Researcher: The target is a porin family protein from Sphingomonas.

Target sequence: MRNCVMAGVAGLLLATSAQAAPTGARVEGIVGWDKNKLSVAGFDLDKDGVVFGLGLGYDFGLGEAVSAGVDLEVSDSSAKLKVFDATGTASVSTGRDLYAGGRLTFAVSPKANLYVKAGYTNARITARVQTATLTDTSSGNADGIRGGAGVQFLLTDKLYLGGEYRYSNYEADYSRHQVVGTVGFRF

Starting minibinder sequence: SVREELEVVLDALLELAAQFKDSPEARKSIVGIAYFFVYPYGKDRGMSDEEIRELMEEFVEALRAQ

Predicted starting complex, target first:
Amino acid sequence: MRNCVMAGVAGLLLATSAQAAPTGARVEGIVGWDKNKLSVAGFDLDKDGVVFGLGLGYDFGLGEAVSAGVDLEVSDSSAKLKVFDATGTASVSTGRDLYAGGRLTFAVSPKANLYVKAGYTNARITARVQTATLTDTSSGNADGIRGGAGVQFLLTDKLYLGGEYRYSNYEADYSRHQVVGTVGFRF
Amino acid sequence: SVREELEVVLDALLELAAQFKDSPEARKSIVGIAYFFVYPYGKDRGMSDEEIRELMEEFVEALRAQ
């Protein structure tokens, strides 16, 4: 099934009219939904938040309708676990997330591109415990692999709007699903 | 020791958890917070993944005994 879907997408892209795949530098902003998942000691936890970030990329033509590119992104999220009462507060939040990877982009019409991406990601996570007698903070980085797919709609020669789904699998049984909207400018 | 430092924090989290015996969601959140405190702290200071897992299991057992 998965291979049939990929073959169908590739076949569709090759069957479209001769559309030039995007090339050159791009900058984009992203905003979307962030679901964090953790499994530990028999517990499964989910926490949602808003993800937002900025990205840079460059695309190289591979043929008429296909380009290969590189991506860098920094993002942050509002996802947070917090518990408090009169005796104390405990919290954990995701901080910045860094991504570096590649993508393949397929021109599917004069105003639409599809892409898939994969690469390395790193999330910083901070936990804090505060009581009348204790204030301690623990921060750490989690390495991961991210894969995703998306679409770009060309609003002008340079401006695009898009959507992207991505999944990140980090060490320590931590993972993220994200659905983001993108707005970008191509130079 | 690193374990003793973490036990102070985990004891504080158990005390907090005792205030939420009627909220499975809050207690579950405390487990997640404990894990994300323990794991980076312990790994940076030489604890193995096995030692971290064992400490978390002890924490969860103590939490369930409340």

None of these binders has been made or tested, so all structures and outcomes are predictions.

What happens on changing the binder's phenylalanine 36 to glutamate, in helix 2?

Modeller: Predicted binding is weaker. Phe36 rests against the target's Leu38, Val92, Ile125 and Tyr174. Glutamate forms a salt bridge with target Lys47 but loses Ile125 and Tyr174. The ion pair probably cannot repay the cost of placing a charge on this hydrophobic patch, and the starting design stays.

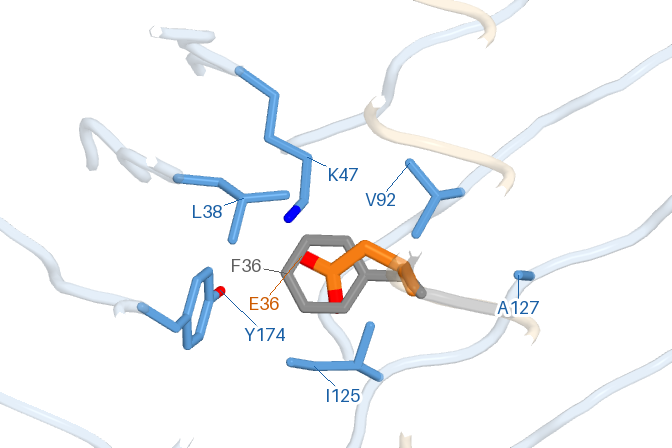
Phenylalanine 36 to glutamate, with the old side chain gray, the new one orange, and target residues including Leu38, Lys47 and Ile125 blue. The close-ups each come from a single predicted structure, whose polar contacts are dashed; only those that persist from model to model count as bonds in the text.

Researcher: What about lysine 28 to glutamate, in the same helix?

Modeller: The prediction is essentially unchanged, and the mutation is not kept. Lys28 touches the target's Phe43 and Leu45 and hydrogen-bonds to the backbone of Asp44. Glutamate retains only Phe43, while binder Met56 picks up target Val40. The lysine's other contacts seem dispensable or easily offset.

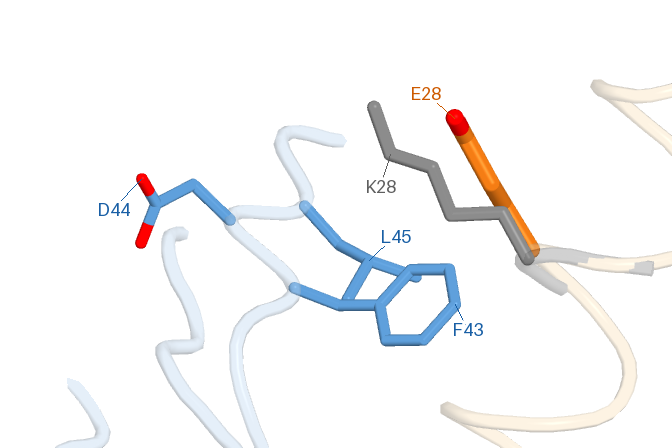
Lysine 28 to glutamate, beside target Phe43, Asp44 and Leu45.

Researcher: And tyrosine 35 to isoleucine, also in helix 2?

Modeller: That candidate comes out far behind in the prediction. Both side chains meet the target's Leu38 and Val40, but only tyrosine reaches the loop residue Ala172 and hydrogen-bonds to its backbone. Other losses include binder Lys28's bond to target Asp44. Isoleucine is shorter and has no hydroxyl, which suggests that hydrophobicity alone is insufficient here.

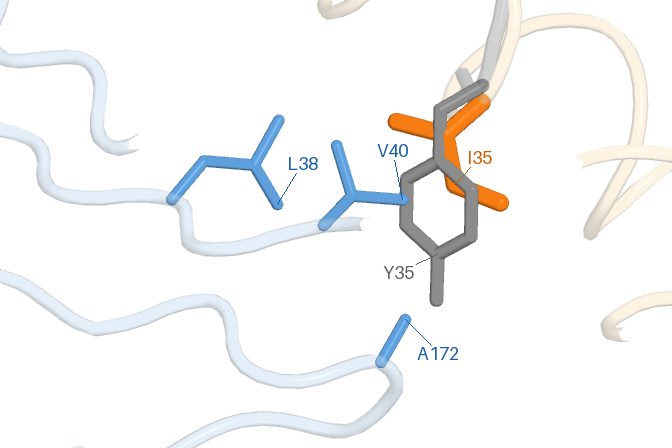
Tyrosine 35 to isoleucine, with target Leu38, Val40 and Ala172.

Researcher: Suppose helix 1 takes both leucine 13 to arginine and phenylalanine 20 to leucine.

Modeller: Predicted binding is much weaker. Originally, Leu13 touches target Val129, and Phe20 lies along target Val83, Phe84 and Asp85. This candidate cannot be placed reliably on the target, so there are no new contacts to interpret. The added charge or the missing ring could be responsible, or both.

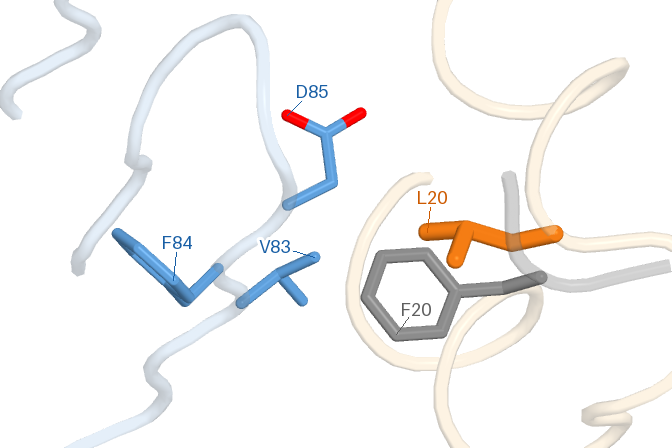
Phenylalanine 20 to leucine, with target Val83, Phe84 and Asp85.

Researcher: How does glutamine 19 to alanine, in helix 1, fare together with lysine 28 to tyrosine?

Modeller: The pair is computed to be unfavorable. Alanine nearly gives up Gln19's contact with target Asp85. Tyr28 still meets target Phe43 and Leu45 but lacks the bond to Asp44. Glutamate at 28 loses that bond without penalty, so suspicion falls on the alanine or the tyrosine's bulk, though neither is isolated.

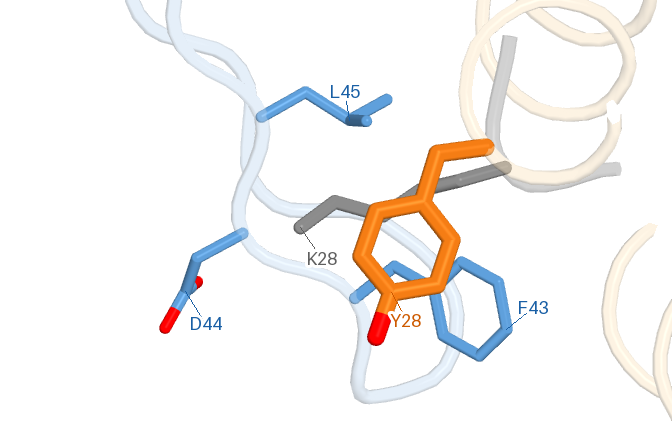
Lysine 28 to tyrosine, near target Phe43, Asp44 and Leu45.

Researcher: What does leucine 16 to phenylalanine do in helix 1?

Modeller: It comes out ahead in the prediction and becomes the best design so far. Leucine touches only target Val83, whereas the ring also reaches Phe84, Gly88, Thr89, Ala90 and Thr131. Covering more of these strands plausibly outweighs the contacts that binder Val9 and Gln19 lose, at least in this version of the binder.

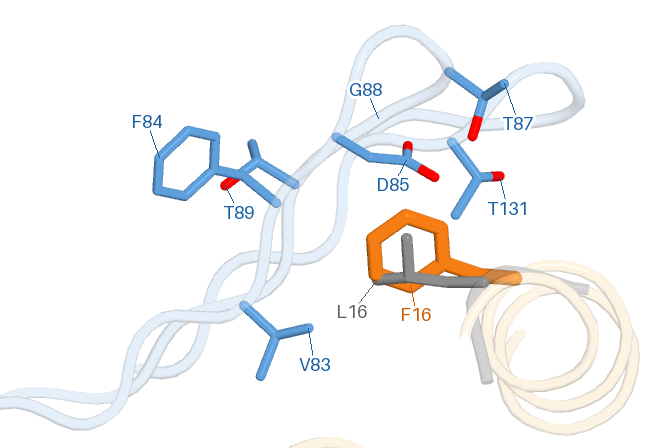
Leucine 16 to phenylalanine, with target residues including Val83, Phe84, Gly88 and Thr89.

Researcher: From there, what about phenylalanine 16 to tyrosine?

Modeller: Predicted binding weakens, so Phe16 stays. Tyrosine hydrogen-bonds to the target's Asp85 side chain and the backbones of Asp85 and Gly88, but leaves Val83, Phe84, Thr89, Ala90 and Thr131. Satisfying the hydroxyl seems to draw the ring away, and the new bonds may merely replace bonds to water.

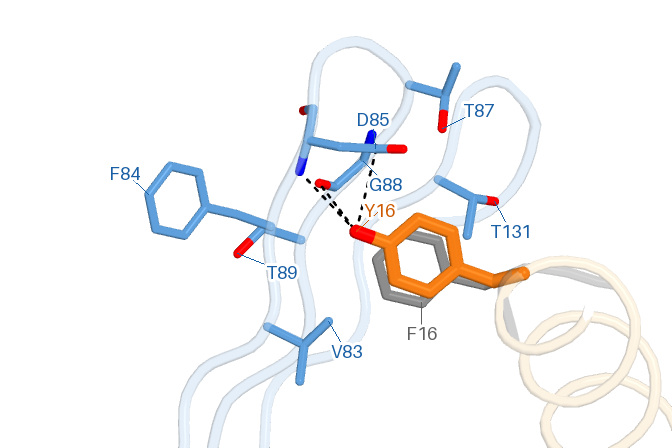
Phenylalanine 16 to tyrosine, with target residues including Val83, Asp85 and Gly88.

Researcher: And leucine 13 to aspartate?

Modeller: This candidate falls behind in the prediction. Aspartate still touches target Val129, and binder Ser29 gains target Leu81, so lost contacts do not explain it. A likely cost is stripping water from a carboxylate beside a nonpolar valine.

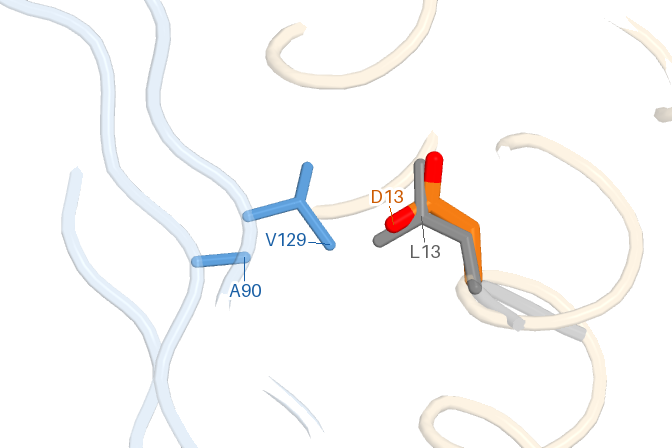
Leucine 13 to aspartate, beside target Ala90 and Val129.

Researcher: Back in helix 2, what comes of isoleucine 33 to valine?

Modeller: The candidate is level with the best design so far in the prediction, and Ile33 stays. Valine keeps the target's Ala90, Ser91 and Val92 but loses Leu81, while binder Tyr39 gains a hydrogen bond to target Glu171. A smaller branched hydrophobic residue appears adequate.

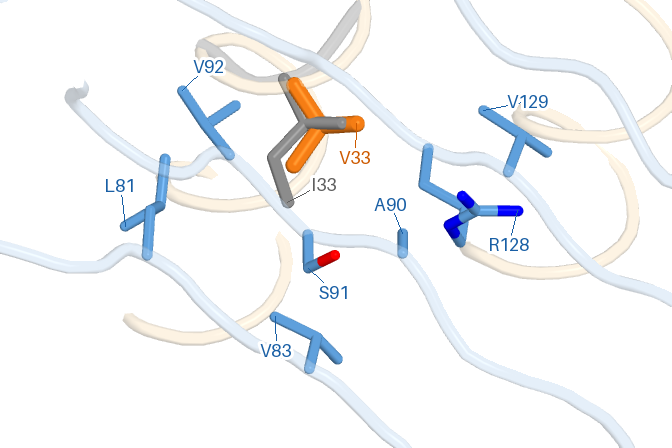
Isoleucine 33 to valine, with target residues including Leu81, Ala90, Ser91 and Val92.

Researcher: What about glutamine 19 to histidine combined with phenylalanine 36 to methionine?

Modeller: Predicted binding is stronger, and both mutations join the best design so far. Gln19 by now only grazes target Asp85 and the loop residue Thr87, whereas histidine hydrogen-bonds to both. Methionine gives up target Tyr174 but keeps Leu38, Val92 and Ile125, as suits a flexible nonpolar side chain. The new bonds are a plausible cause, but neither mutation can be credited alone.

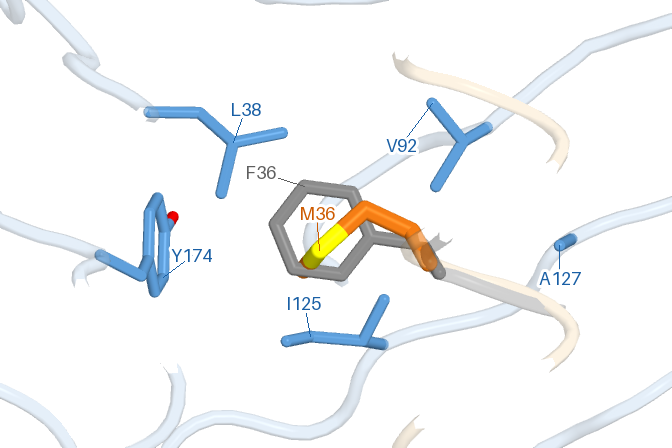
Phenylalanine 36 to methionine, with target residues including Leu38, Val92, Ile125 and Tyr174.

Researcher: With those in place, what happens on reverting phenylalanine 16 to leucine?

Modeller: There is little predicted difference, and Phe16 is retained. Leucine keeps only target Gly88 from the ring's broad footprint, while binder Val9 shifts from target Leu134 to Val129. The contacts do not explain the tie. The ring's advantage may depend on its surroundings, perhaps mattering less with binder His19 nearby.

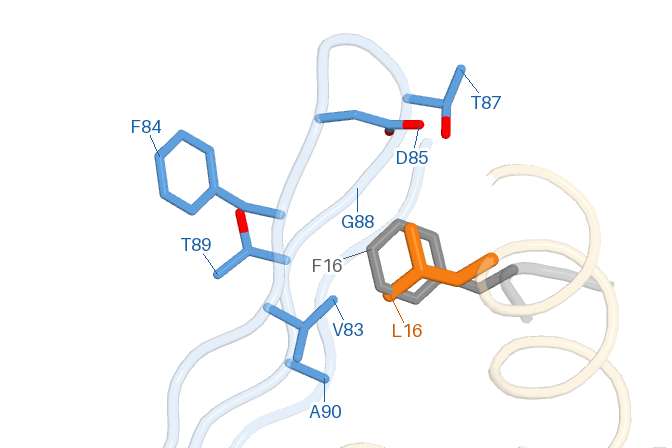
Phenylalanine 16 to leucine, with target residues including Val83, Phe84 and Gly88.

Researcher: How about alanine 12 to asparagine, in helix 1?

Modeller: It is computed to be about neutral and is not carried forward. Asparagine preserves alanine's contact with target Leu134 and adds hydrogen bonds to Thr131 and Thr133. However, binder Phe16 loses target Ala90 and Thr131, and binder Phe20 loses target Phe84, so gains and losses may cancel.

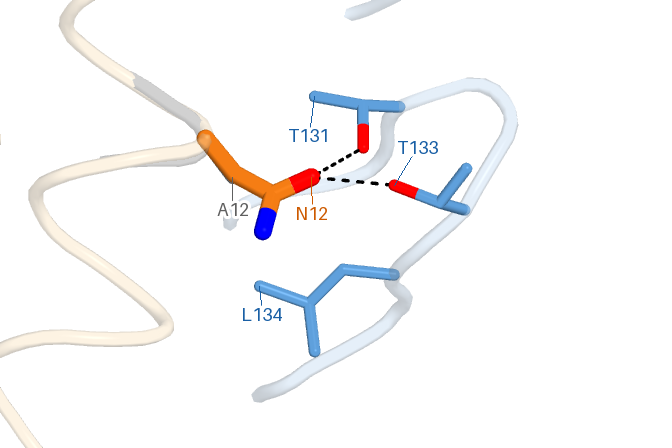
Alanine 12 to asparagine, near target Thr131, Thr133 and Leu134.

Researcher: And phenylalanine 20 to glutamate?

Modeller: That mutation is computed to be unfavorable. A ring lying along the target's Val83, Phe84 and Asp85 gives way to a negative charge near Asp85, and binder His19 loses its hydrogen bond to that aspartate. Repulsion and lost packing probably both contribute.

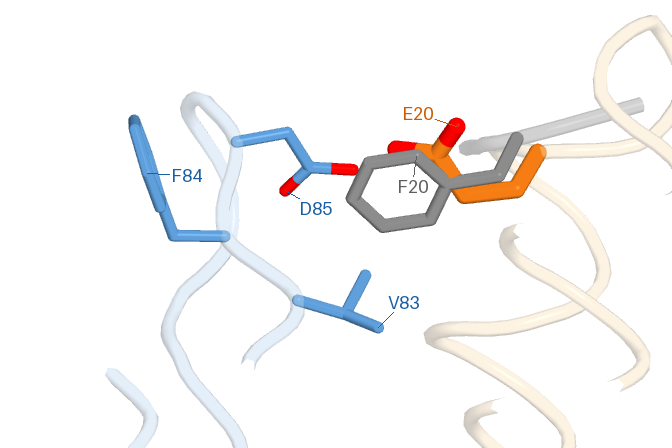
Phenylalanine 20 to glutamate, beside target Val83, Phe84 and Asp85.

Researcher: What does proline 40 to asparagine do in helix 2?

Modeller: The prediction puts it ahead, making it the best design so far. Proline only brushes target Ser138 and Gly140. Asparagine lies against Ser138, Ser139 and Gly140 and hydrogen-bonds to the backbones of target Ile125 and Ser138. Binder Tyr39 also bonds to target Glu171, and the backbone of binder Tyr41 to target Ser138. An amide can donate and accept hydrogen bonds, which likely suits this accessible stretch of backbone.

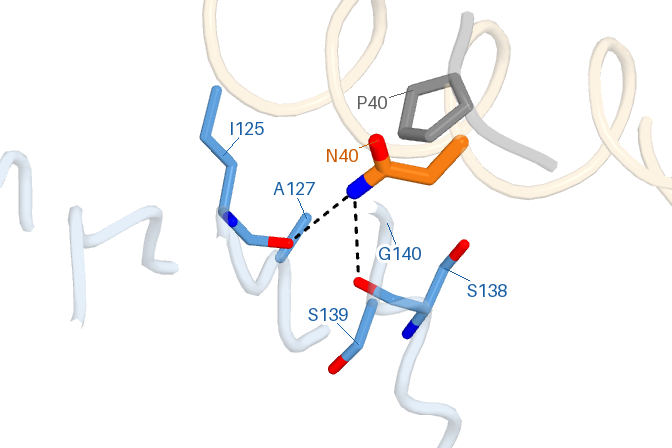
Proline 40 to asparagine, with target residues including Ile125, Ser138, Ser139 and Gly140.

Researcher: What about valine 9 to phenylalanine, in helix 1, along with isoleucine 33 to asparagine?

Modeller: This candidate comes out far behind in the prediction. Phe9 keeps target Val129 and trades Asp136 for Leu134. Asn33 stays against target Ala90 and Val92 and bonds to the backbones of Ser91 and Arg128, while binder Phe16 loses target Val83 and Phe84. The larger ring may displace helix 1, or the amide may suit its nonpolar neighbors poorly; the effects cannot be separated.

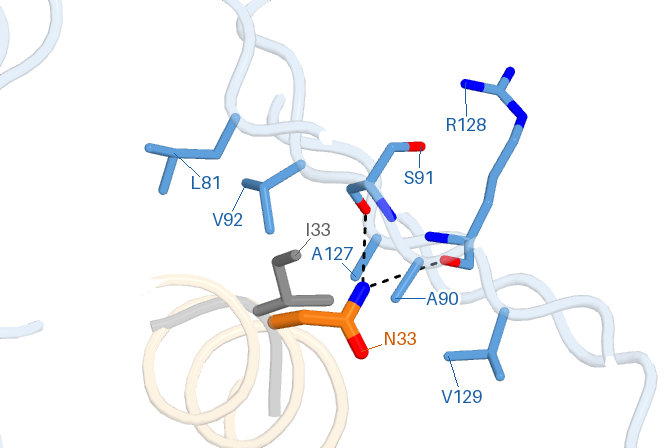
Isoleucine 33 to asparagine, with target residues including Ala90, Ser91, Val92 and Arg128.

Researcher: And phenylalanine 37 to lysine, in helix 2?

Modeller: Predicted binding is weaker, so Phe37 stays. It spans the target's Ala127, Val129, Asp136, Thr137 and Ser138, and its backbone bonds to Ser138. Lysine makes a salt bridge with Asp136 and still touches Ser138, but loses the rest. Binder Asn40 and Tyr41 also lose their bonds to target Ser138, suggesting that the ring helps position its neighbors.

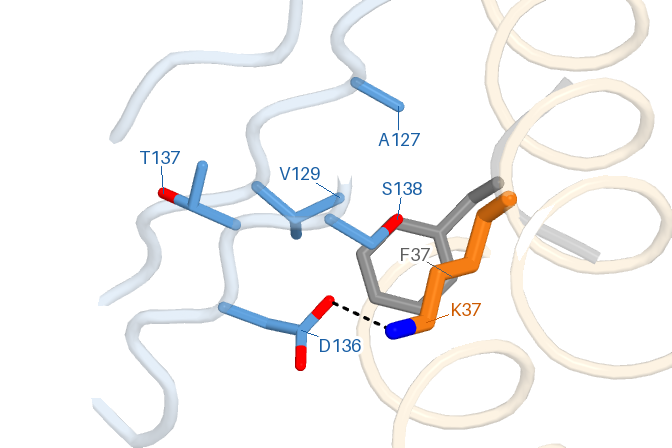
Phenylalanine 37 to lysine, with target Ala127, Val129, Asp136, Thr137 and Ser138.

Researcher: Which design is best overall?

Modeller: The one combining leucine 16 to phenylalanine, glutamine 19 to histidine, phenylalanine 36 to methionine and proline 40 to asparagine. It comes out far ahead of the start in the prediction, and its interface is modelled with confidence.

Final sequence: SVREELEVVLDALLEFAAHFKDSPEARKSIVGIAYMFVYNYGKDRGMSDEEIRELMEEFVEALRAQ

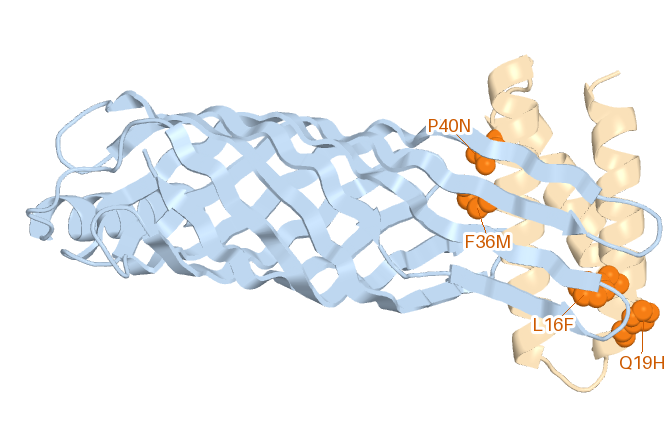
The final complex, with the target pale blue, the binder pale orange, and side chains that differ from the start as orange spheres.

Researcher: What does this target want from a binder?

Modeller: The predictions favor nonpolar coverage of the target's strands by helices 1 and 2, supplemented by hydrogen bonds. In the binder's helix 2, they favor Tyr35 reaching the backbone of target Ala172, methionine or phenylalanine at 36, a ring at 37, and Asn40 bonding to the target's backbone. Position 33 accepts isoleucine or valine, and position 28 tolerates either charge.

In helix 1, they favor nonpolar Leu13 against target Val129 and Phe20 along target Val83 to Asp85. Position 16 suits phenylalanine over tyrosine, with leucine comparable once His19 and Met36 are present. His19 supplies hydrogen bonds to target Asp85 and Thr87, though its predicted benefit is seen only together with Met36.

The predictions argue against acidic residues at binder positions 13, 20 and 36, lysine at 37 and isoleucine at 35. They also disfavor pairing Arg13 with Leu20, Ala19 with Tyr28, or Phe9 with Asn33. New polar contacts tend to accompany stronger predicted binding only where the surrounding nonpolar packing largely survives.